Side-chain replacements in a minibinder against a Bacteroides DUF3168 protein

The target was a DUF3168 domain-containing protein from Bacteroides, or possibly one domain of it, with the sequence: MTGISVLKSIHSLLSNNTELTAIVNNKMFPLIALSDTAFPFIVYRKGSVNIEYCKDGLIADNFNVEIIVASKTYNESVEIAEIVRNTIELKKIDNIKSIRLSSATEDFNEDTYIQYLTFDTKISL

The starting design was a 79-residue minibinder: GYEEARRVGQESLAAAKAVEPKTPEVARFRAELIDFAQEFLDATAGMDPAEDKGKLEEIYEWFKINSRQALAELRKRNQ

A model of the two together, with the target as the first chain:
């Protein structure tokens, strides 16, 4: 099981949530958002945080997923972030045993409100 | 199918590697796209075309769309 399979699973959870797609449509990108994408949108990617090493090979079971919400209003950014958390936290799907929010931070940059959500994922092999 | 997924993954990897970044931002984006394509190749290499057909099709369709869009964006930002 690799990080790309987890990203695909995250995409599926988000894109199948009609409450979320009513707000962001299909603007959910792995890695990086396309230039000129109209707000709001979501980026999901592997987190930049440490991979924990373990003698019994648990590295494959633990890594972070970062979900980034970008919006033109603070209230919308929070609304989308709450829907994202409710969509994916505690979900159990084929290869993911648990997903838990481990960090939530806010930013305002270039007239854009950003929510950074980091989730810890445990994966079954 | 399986052979097409392998070919598309290999083409995406090679195309990303062929970009010569002009800025540190593009260099980081290029590295992320290379990793994305390599992970797709690694994940699909062990799949059985008969047994994993549905799983392969889903990850391949998602990868194909997003790798092509990311490559176009990489080239655009490298102008």
């Amino acid at each position: 099981m690799t990080g790309i399979s987890v990203l695909k699973s995250i995409h599926s959870l988000l894109s199948n949530n009609t409450e979320l797609t009513a707000i962001v449509n299909n603007k959910m990108f792995p890695l990086i958002a396309l230039s000129d994408t109209a707000f709001p949108f979501i980026v999901y990617r592997k987190g930049s945080v440490n991979i924990e090493y373990c003698k019994d090979g648990l590295i494959a079971d633990n890594f972070n997923v970062e979900i980034i919400v970008a919006s033109k209003t603070y209230n919308e950014s929070v609304e989308i972030a709450e829907i994202v958390r409710n969509t994916i936290e505690l979900k159990k799907i084929d290869n993911i045993k648990s997903i838990r929010l481990s960090s939530a931070t806010e930013d305002f940059n270039e007239d854009t409100y950003i929510q950074y959500l980091t989730f810890d994922t445990k994966i079954s092999l | 199918g399986y052979e097409e997924a392998r070919r598309v993954g290999q083409e995406s990897l090679a195309a990303a590697k062929a970009v010569e970044p002009k800025t540190p931002e593009v260099a980081r984006f290029r590295a992320e796209l290379i990793d994305f394509a390599q992970e797709f190749l690694d994940a699909t290499a062990g799949m059985d075309p008969a047994e994993d057909k549905g799983k392969l099709e889903e990850i391949y369709e998602w990868f194909k769309i997003n790798s092509r869009q990311a490559l176009a964006e990489l080239r655009k930002r490298n102008q």

The site on the target comprised a helix (Ile4, Ser5, Leu7, Lys8, His11), strand residues (Pro30, Tyr44, Arg45, Lys46) and loop residues, notably Leu31 to Asp36. The binder faced it with its second and third helices. All structures and effects on binding described here came from computation, not experiment. Each trial was compared with the baseline, the best design up to that point.

Trial 1. After E73L, the predicted affinity for the target was far lower. Binder Glu73, on helix 3, had rested against target Leu34 and Ser35 and hydrogen-bonded to Ser35, including its backbone. The variant could not be placed reliably on the target. A leucine side chain cannot form hydrogen bonds, so these polar links probably helped fix the binder against the loop.

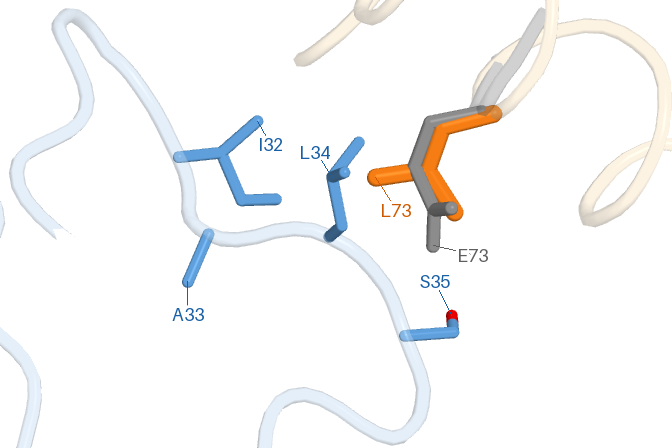
E73L beside target Ile32 to Ser35, with the old side chain gray, the new one orange and target residues blue. Here and below, any dashes link polar atoms that lie close in one sampled model; the text counts only contacts that most of the models share.

Trial 2. In predicted binding, the E58D/I59E/E73S/R77Y variant was severely impaired, and its position was uncertain. Binder residues 58 and 59 had only grazed the target helix, whereas Glu73 had held target Ser35, and Arg77 had lain against target Ile32 and hydrogen-bonded to the Ala33 backbone. Disturbing both loop contacts was a plausible cause, although no replacement was isolated.

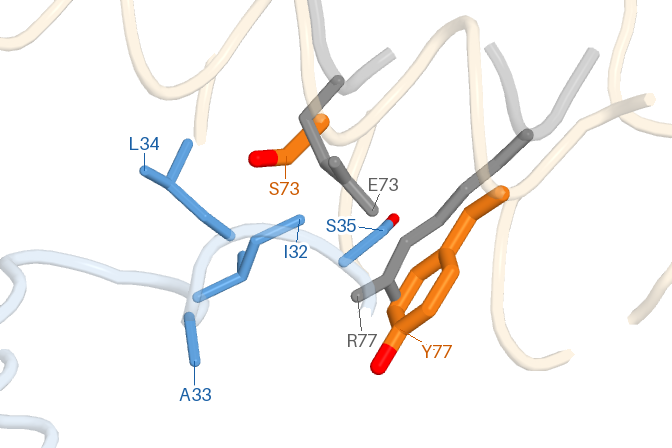
E73S and R77Y near target Ile32 to Ser35.

Trial 3. As a variant of the baseline, R28E was predicted to be a stronger binder. Neither arginine nor glutamate at this helix 2 position touched the target consistently, so the contacts did not explain the gain. R28E was carried forward.

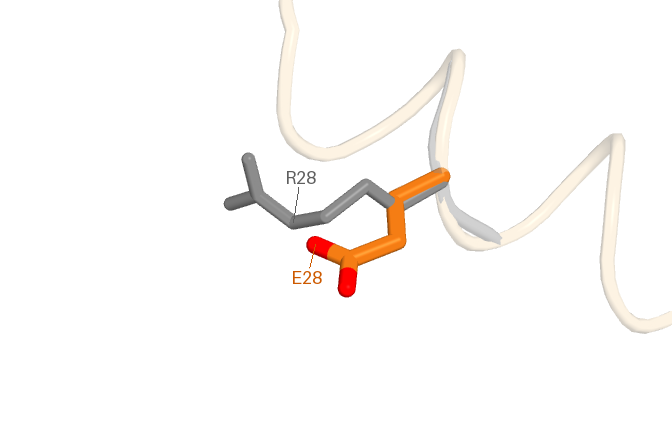
R28E, with no target residue close enough to be drawn.

Trial 4. The computed binding outlook for W62T/N66K/R77Q was strongly negative, with no dependable placement. Binder Trp62 had contacted target Ile4, Leu7, Lys8, His11 and Pro30 and hydrogen-bonded to Tyr44, a span that threonine is too small to cover. The binder's Asn66 contact with Pro30 and Arg77 contact with the loop were altered too, so the loss could not be assigned to Trp62 alone.

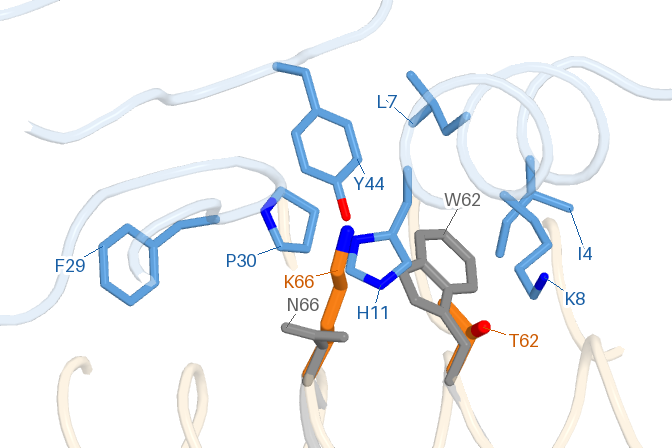
W62T and N66K, laid onto the baseline pose, near target Ile4, Leu7, Lys8, His11, Pro30 and Tyr44.

Trial 5. After V26D/E58D/I59D/K76R, the modelled affinity was much lower. Binder Asp59 gained a hydrogen bond to target Ser5 and a salt bridge to Lys8, while Asp26 made no steady contact and Asp58 merely brushed Lys8. Arg76 hydrogen-bonded to target Ser35 but lacked the salt bridge that Lys76 had made with Asp36. That loss, or the cost of charging two formerly hydrophobic positions, may have outweighed the new bonds.

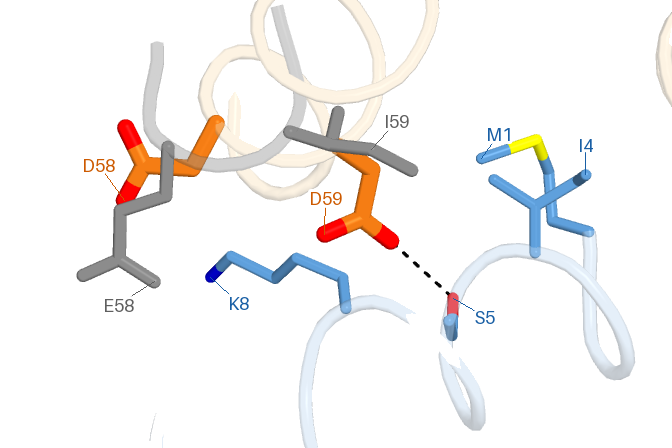
I59D and E58D near target Met1, Ile4, Ser5 and Lys8.

Trial 6. Binding-wise, the I59T variant was predicted to be impaired. Binder Ile59 had lightly touched target Ile4, Ser5 and Lys8; the smaller threonine grazed only Lys8, and binder Glu39 no longer rested on Ile4. Cover around Ile4 seemed to have thinned in this design.

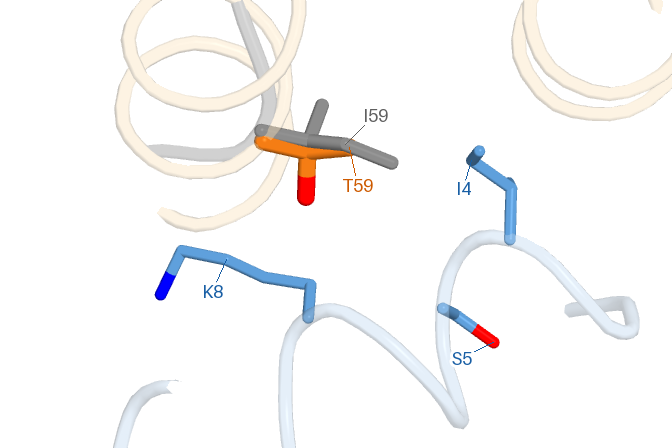
I59T near target Ile4, Ser5 and Lys8.

Trial 7. Relative to the baseline, K55F/I65K/A70L was expected to bind more strongly. None of the original residues had made steady contact. Now Phe55, in a binder loop, lay against target Ser5 and Asp94, and Leu70 on helix 3 met target Leu31, while Lys65 stayed clear. Smaller shifts added contacts with target Met1 and Gly3 and removed others with Ile4 and Pro30. The added hydrophobic surface plausibly helped, and all three replacements were carried forward.

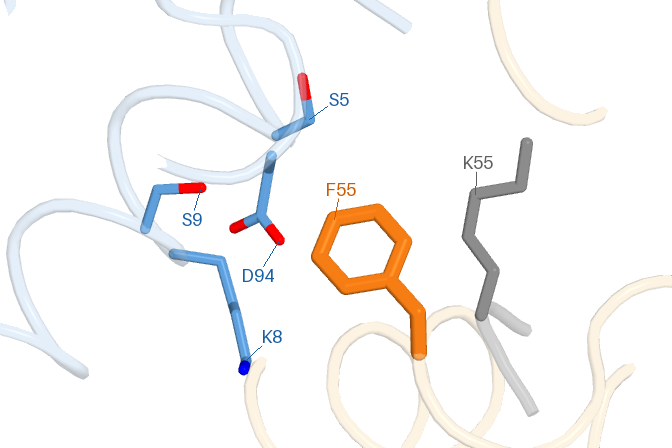
K55F near target Ser5, Lys8, Ser9 and Asp94.

Trial 8. For K76L, the predicted binding outlook was negative. Binder Lys76 had rested on target Ser35 and formed a salt bridge with Asp36, whereas leucine only skimmed Ser35. This single replacement suggested that the charge pair contributed.

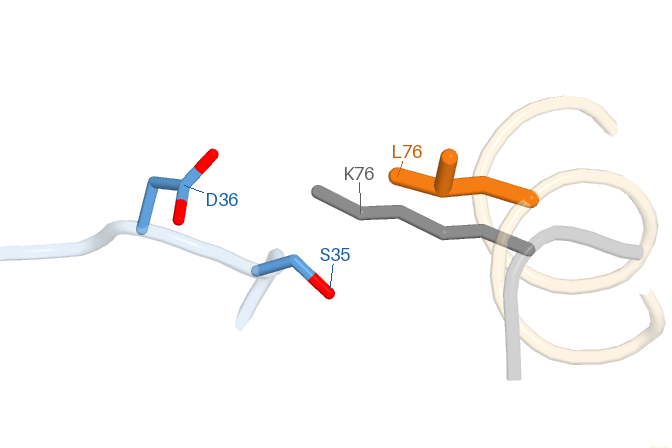
K76L near target Ser35 and Asp36.

Trial 9. After N66F/E73Q/K76R/R77E, the computed affinity fell sharply. Binder Phe66 reached target His11 and Phe29 as well as Pro30. However, Gln73 kept a hydrogen bond to target Ser35 without the one to its backbone, Arg76 made no salt bridge with Asp36, and Glu77 lost Ile32 and Ala33. The weakened hold on the loop was the likeliest explanation.

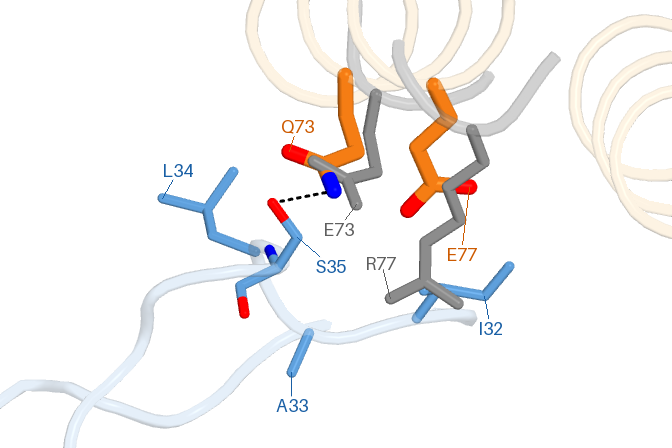
E73Q and R77E near target Ile32 to Ser35.

Trial 10. In modelled binding, the F29L/F55V/I59F variant was essentially unchanged. Binder Leu29 preserved the contact with target Ile32, while Val55 gave up Ser5 and Asp94. Phe59 lay against target Ile4 and Lys8, and binder Trp62 and Phe63 also met Ile4, but contacts with Met1 disappeared. Gains and losses may have cancelled, and the baseline was kept.

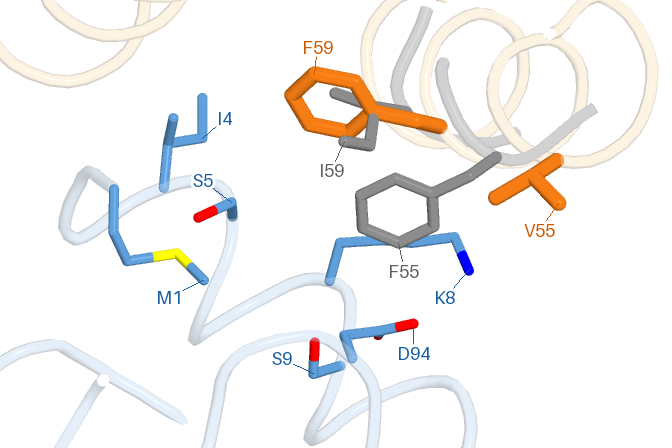
I59F and F55V near target Met1, Ile4, Ser5, Lys8 and Asp94.

Trial 11. As a variant of the baseline, L33M/E58R/R77I was predicted to be a far weaker binder and had no well-defined position. Binder Leu33 had only brushed target Leu31. Arg58 put a positive charge where glutamate had paired with target Lys8, and Ile77 could not supply arginine's hydrogen bond to the Ala33 backbone. Either might have been costly.

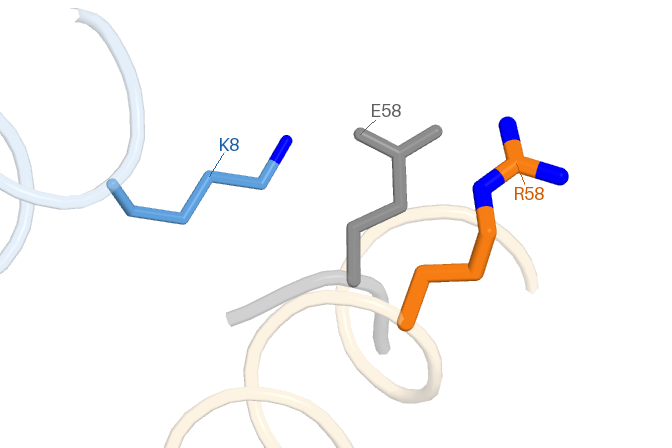
E58R, laid onto the baseline pose, near target Lys8.

Trial 12. The expected binding outlook for E32K/F36S/K76Q/R77E was very poor, and the model could not settle on a placement. Binder Phe36 had covered target Ile4 and Leu31, hydrophobic residues ill suited to serine. Lys32 introduced a like charge near target Arg45, and both basic residues facing the target loop were removed. These effects could not be separated.

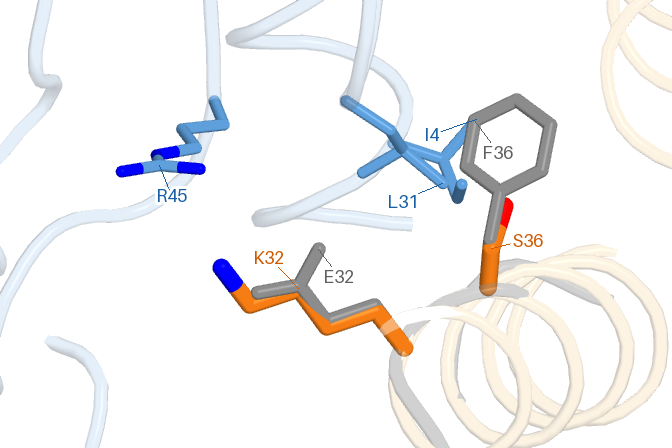
F36S and E32K, laid onto the baseline pose, near target Ile4, Leu31 and Arg45.

Trial 13. After M47E/I59T/K65V/L70N, the predicted affinity was lower. Binder Glu47 lost methionine's contact with target Met1, Thr59 kept Lys8 but not Met1 or Ser5, and Asn70 only grazed the Leu31 region that leucine had covered. Position 65 remained out of contact. Reduced hydrophobic contact was a reasonable explanation.

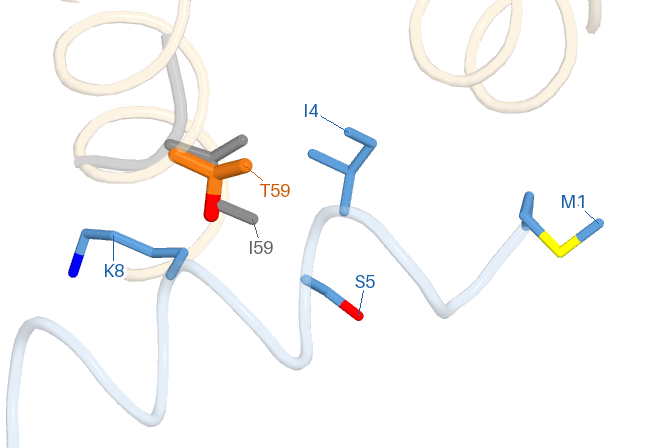
I59T near target Met1, Ile4, Ser5 and Lys8.

Trial 14. Binding-wise, the F29L/A43P/I59V/N66R variant was computed to be greatly impaired. Binder Leu29 still met target Ile32, and Arg66 added a hydrogen bond to the target Met28 backbone. Pro43 and Val59 both lost target Met1, however, and binder Phe40 left Ile4. Proline lacks the amide hydrogen a helix needs and may have distorted helix 2, although it was not tested alone.

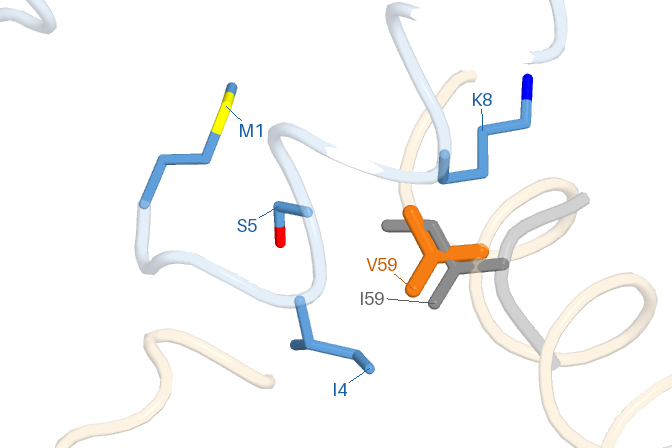
I59V near target Met1, Ile4, Ser5 and Lys8.

Trial 15. E58D/N66F/Q69E was predicted to bind about as well as the baseline, which was retained. Binder Asp58 touched target Lys8 without the salt bridge, Glu69 kept Leu34, and Phe66 again extended to His11 and Phe29. Its tolerance here suggested that the replacements facing the loop had caused the loss in trial 9.

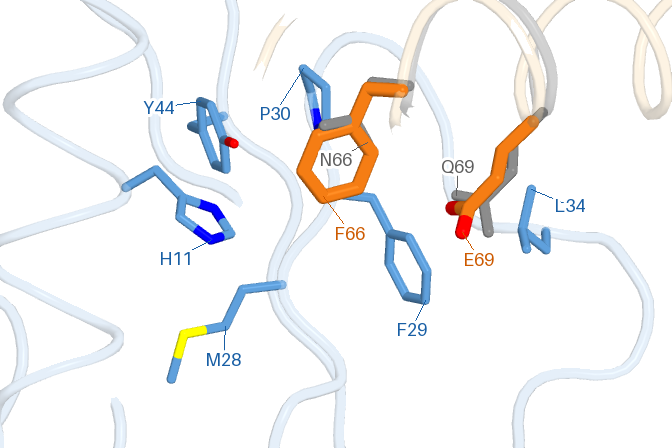
N66F and Q69E near target His11, Phe29, Pro30 and Leu34.

Trial 16. For F29M/L33W/K76V, the modelled binding outlook was strongly negative. Binder Met29 maintained contact with target Ile32, Trp33 made no lasting contact, and Val76 lost the salt bridge to target Asp36. The drop exceeded that of K76L, for reasons the contacts left unclear; the bulky tryptophan may have strained the binder itself.

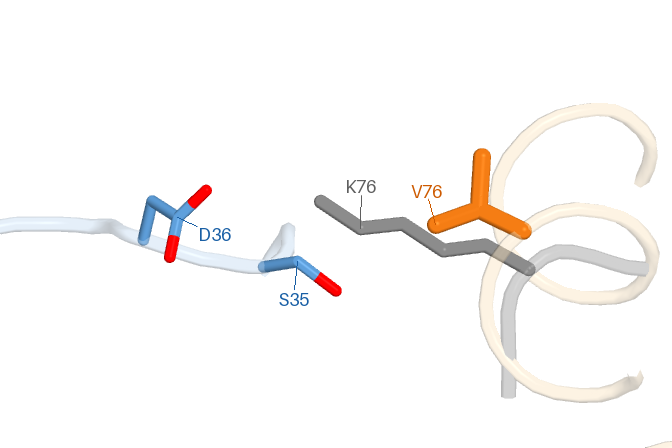
K76V near target Ser35 and Asp36.

Trial 17. After E39L/K76A/R77N, the expected affinity was far lower, and no reliable complex emerged. Binder Glu39, on helix 2, had hydrogen-bonded to the backbone of target Gly3 and Ile4 and formed a salt bridge with Lys46. Leucine could do neither, and the shortened side chains at 76 and 77 probably loosened the hold on the loop as well.

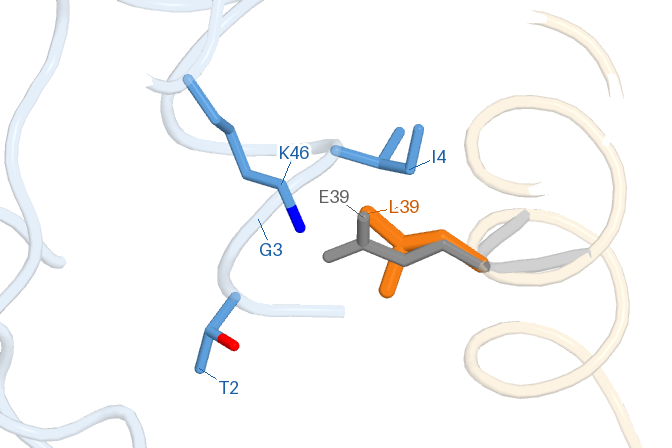
E39L, laid onto the baseline pose, near target Thr2, Gly3, Ile4 and Lys46.

Trial 18. In predicted binding, the E58Q variant was about the same and was not adopted. A hydrogen bond to target Lys8 took the place of the salt bridge, suggesting that binder position 58 did not require a negative charge.

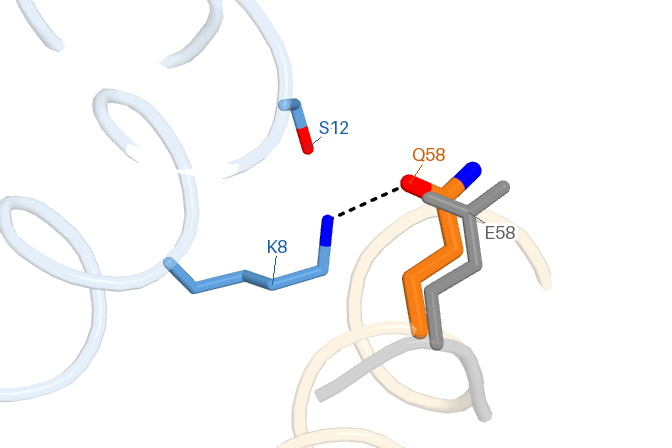
E58Q near target Lys8 and Ser12.

Trial 19. As a variant of the baseline, E32M/E39D/L56D/I59T was predicted to be a stronger binder. Binder Met32 settled against target Leu31 and Arg45, which glutamate had only skimmed. Asp39 kept the salt bridge to target Lys46 but lost the backbone hydrogen bonds, Asp56 made no steady contact, and Thr59 retained only Lys8. Contacts with target Met1 and Asp94 disappeared, while binder Phe36 reached Leu7, Ala43 reached Thr2 and Phe55 reached Ile4. Since I59T alone had been unfavorable in an earlier baseline, closer hydrophobic contact elsewhere may have compensated. All four replacements were kept.

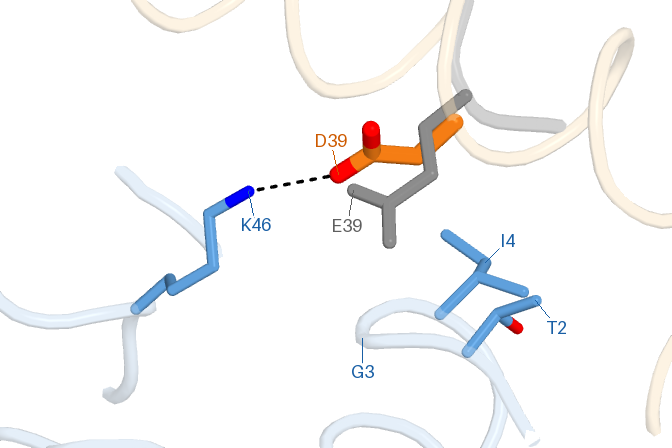
E39D near target Thr2, Gly3, Ile4 and Lys46.

The best design overall carried R28E/E32M/E39D/K55F/L56D/I59T/I65K/A70L and was predicted to bind far better than the starting design, with a confidently modelled interface. Its sequence was: GYEEARRVGQESLAAAKAVEPKTPEVAEFRAMLIDFAQDFLDATAGMDPAEDKGFDEETYEWFKKNSRQLLAELRKRNQ

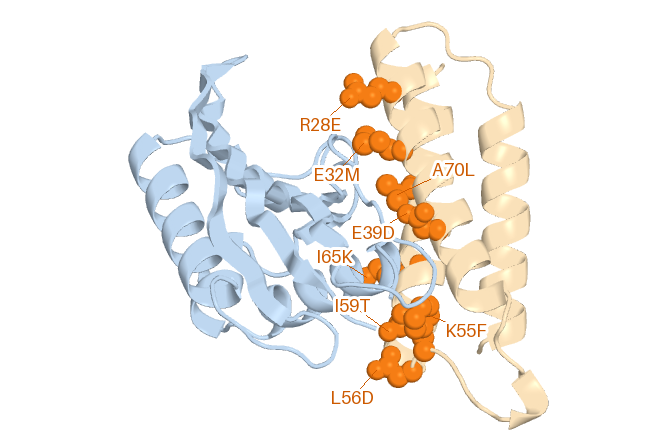
The final complex, with the target pale blue, the binder pale orange and side chains that differ from the start as orange spheres.

The predictions favored a binder that combined hydrophobic cover with a polar hold on the target loop. Large nonpolar side chains (binder Phe36, Phe40, Phe55, Trp62 and Phe63) surrounded target Ile4, with Trp62 also hydrogen-bonding to Tyr44, and binder Met32 and Leu70 covered target Leu31. An acid at binder position 39 paired with target Lys46. At the loop, the predictions favored binder Glu73 for hydrogen bonds to Ser35, Lys76 for the salt bridge to Asp36, and Arg77 for Ile32 and the Ala33 backbone. Every variant altering any of these three fared worse, although only positions 73 and 76 were tested singly. Binder positions 29, 58, 66 and 69 tolerated some variation. The replacements to avoid were those that stripped the loop of its polar partners and, on the weaker evidence of combined changes, those that shrank Phe36 or Trp62, put proline in helix 2, or placed positive charge opposite target Lys8 or Arg45.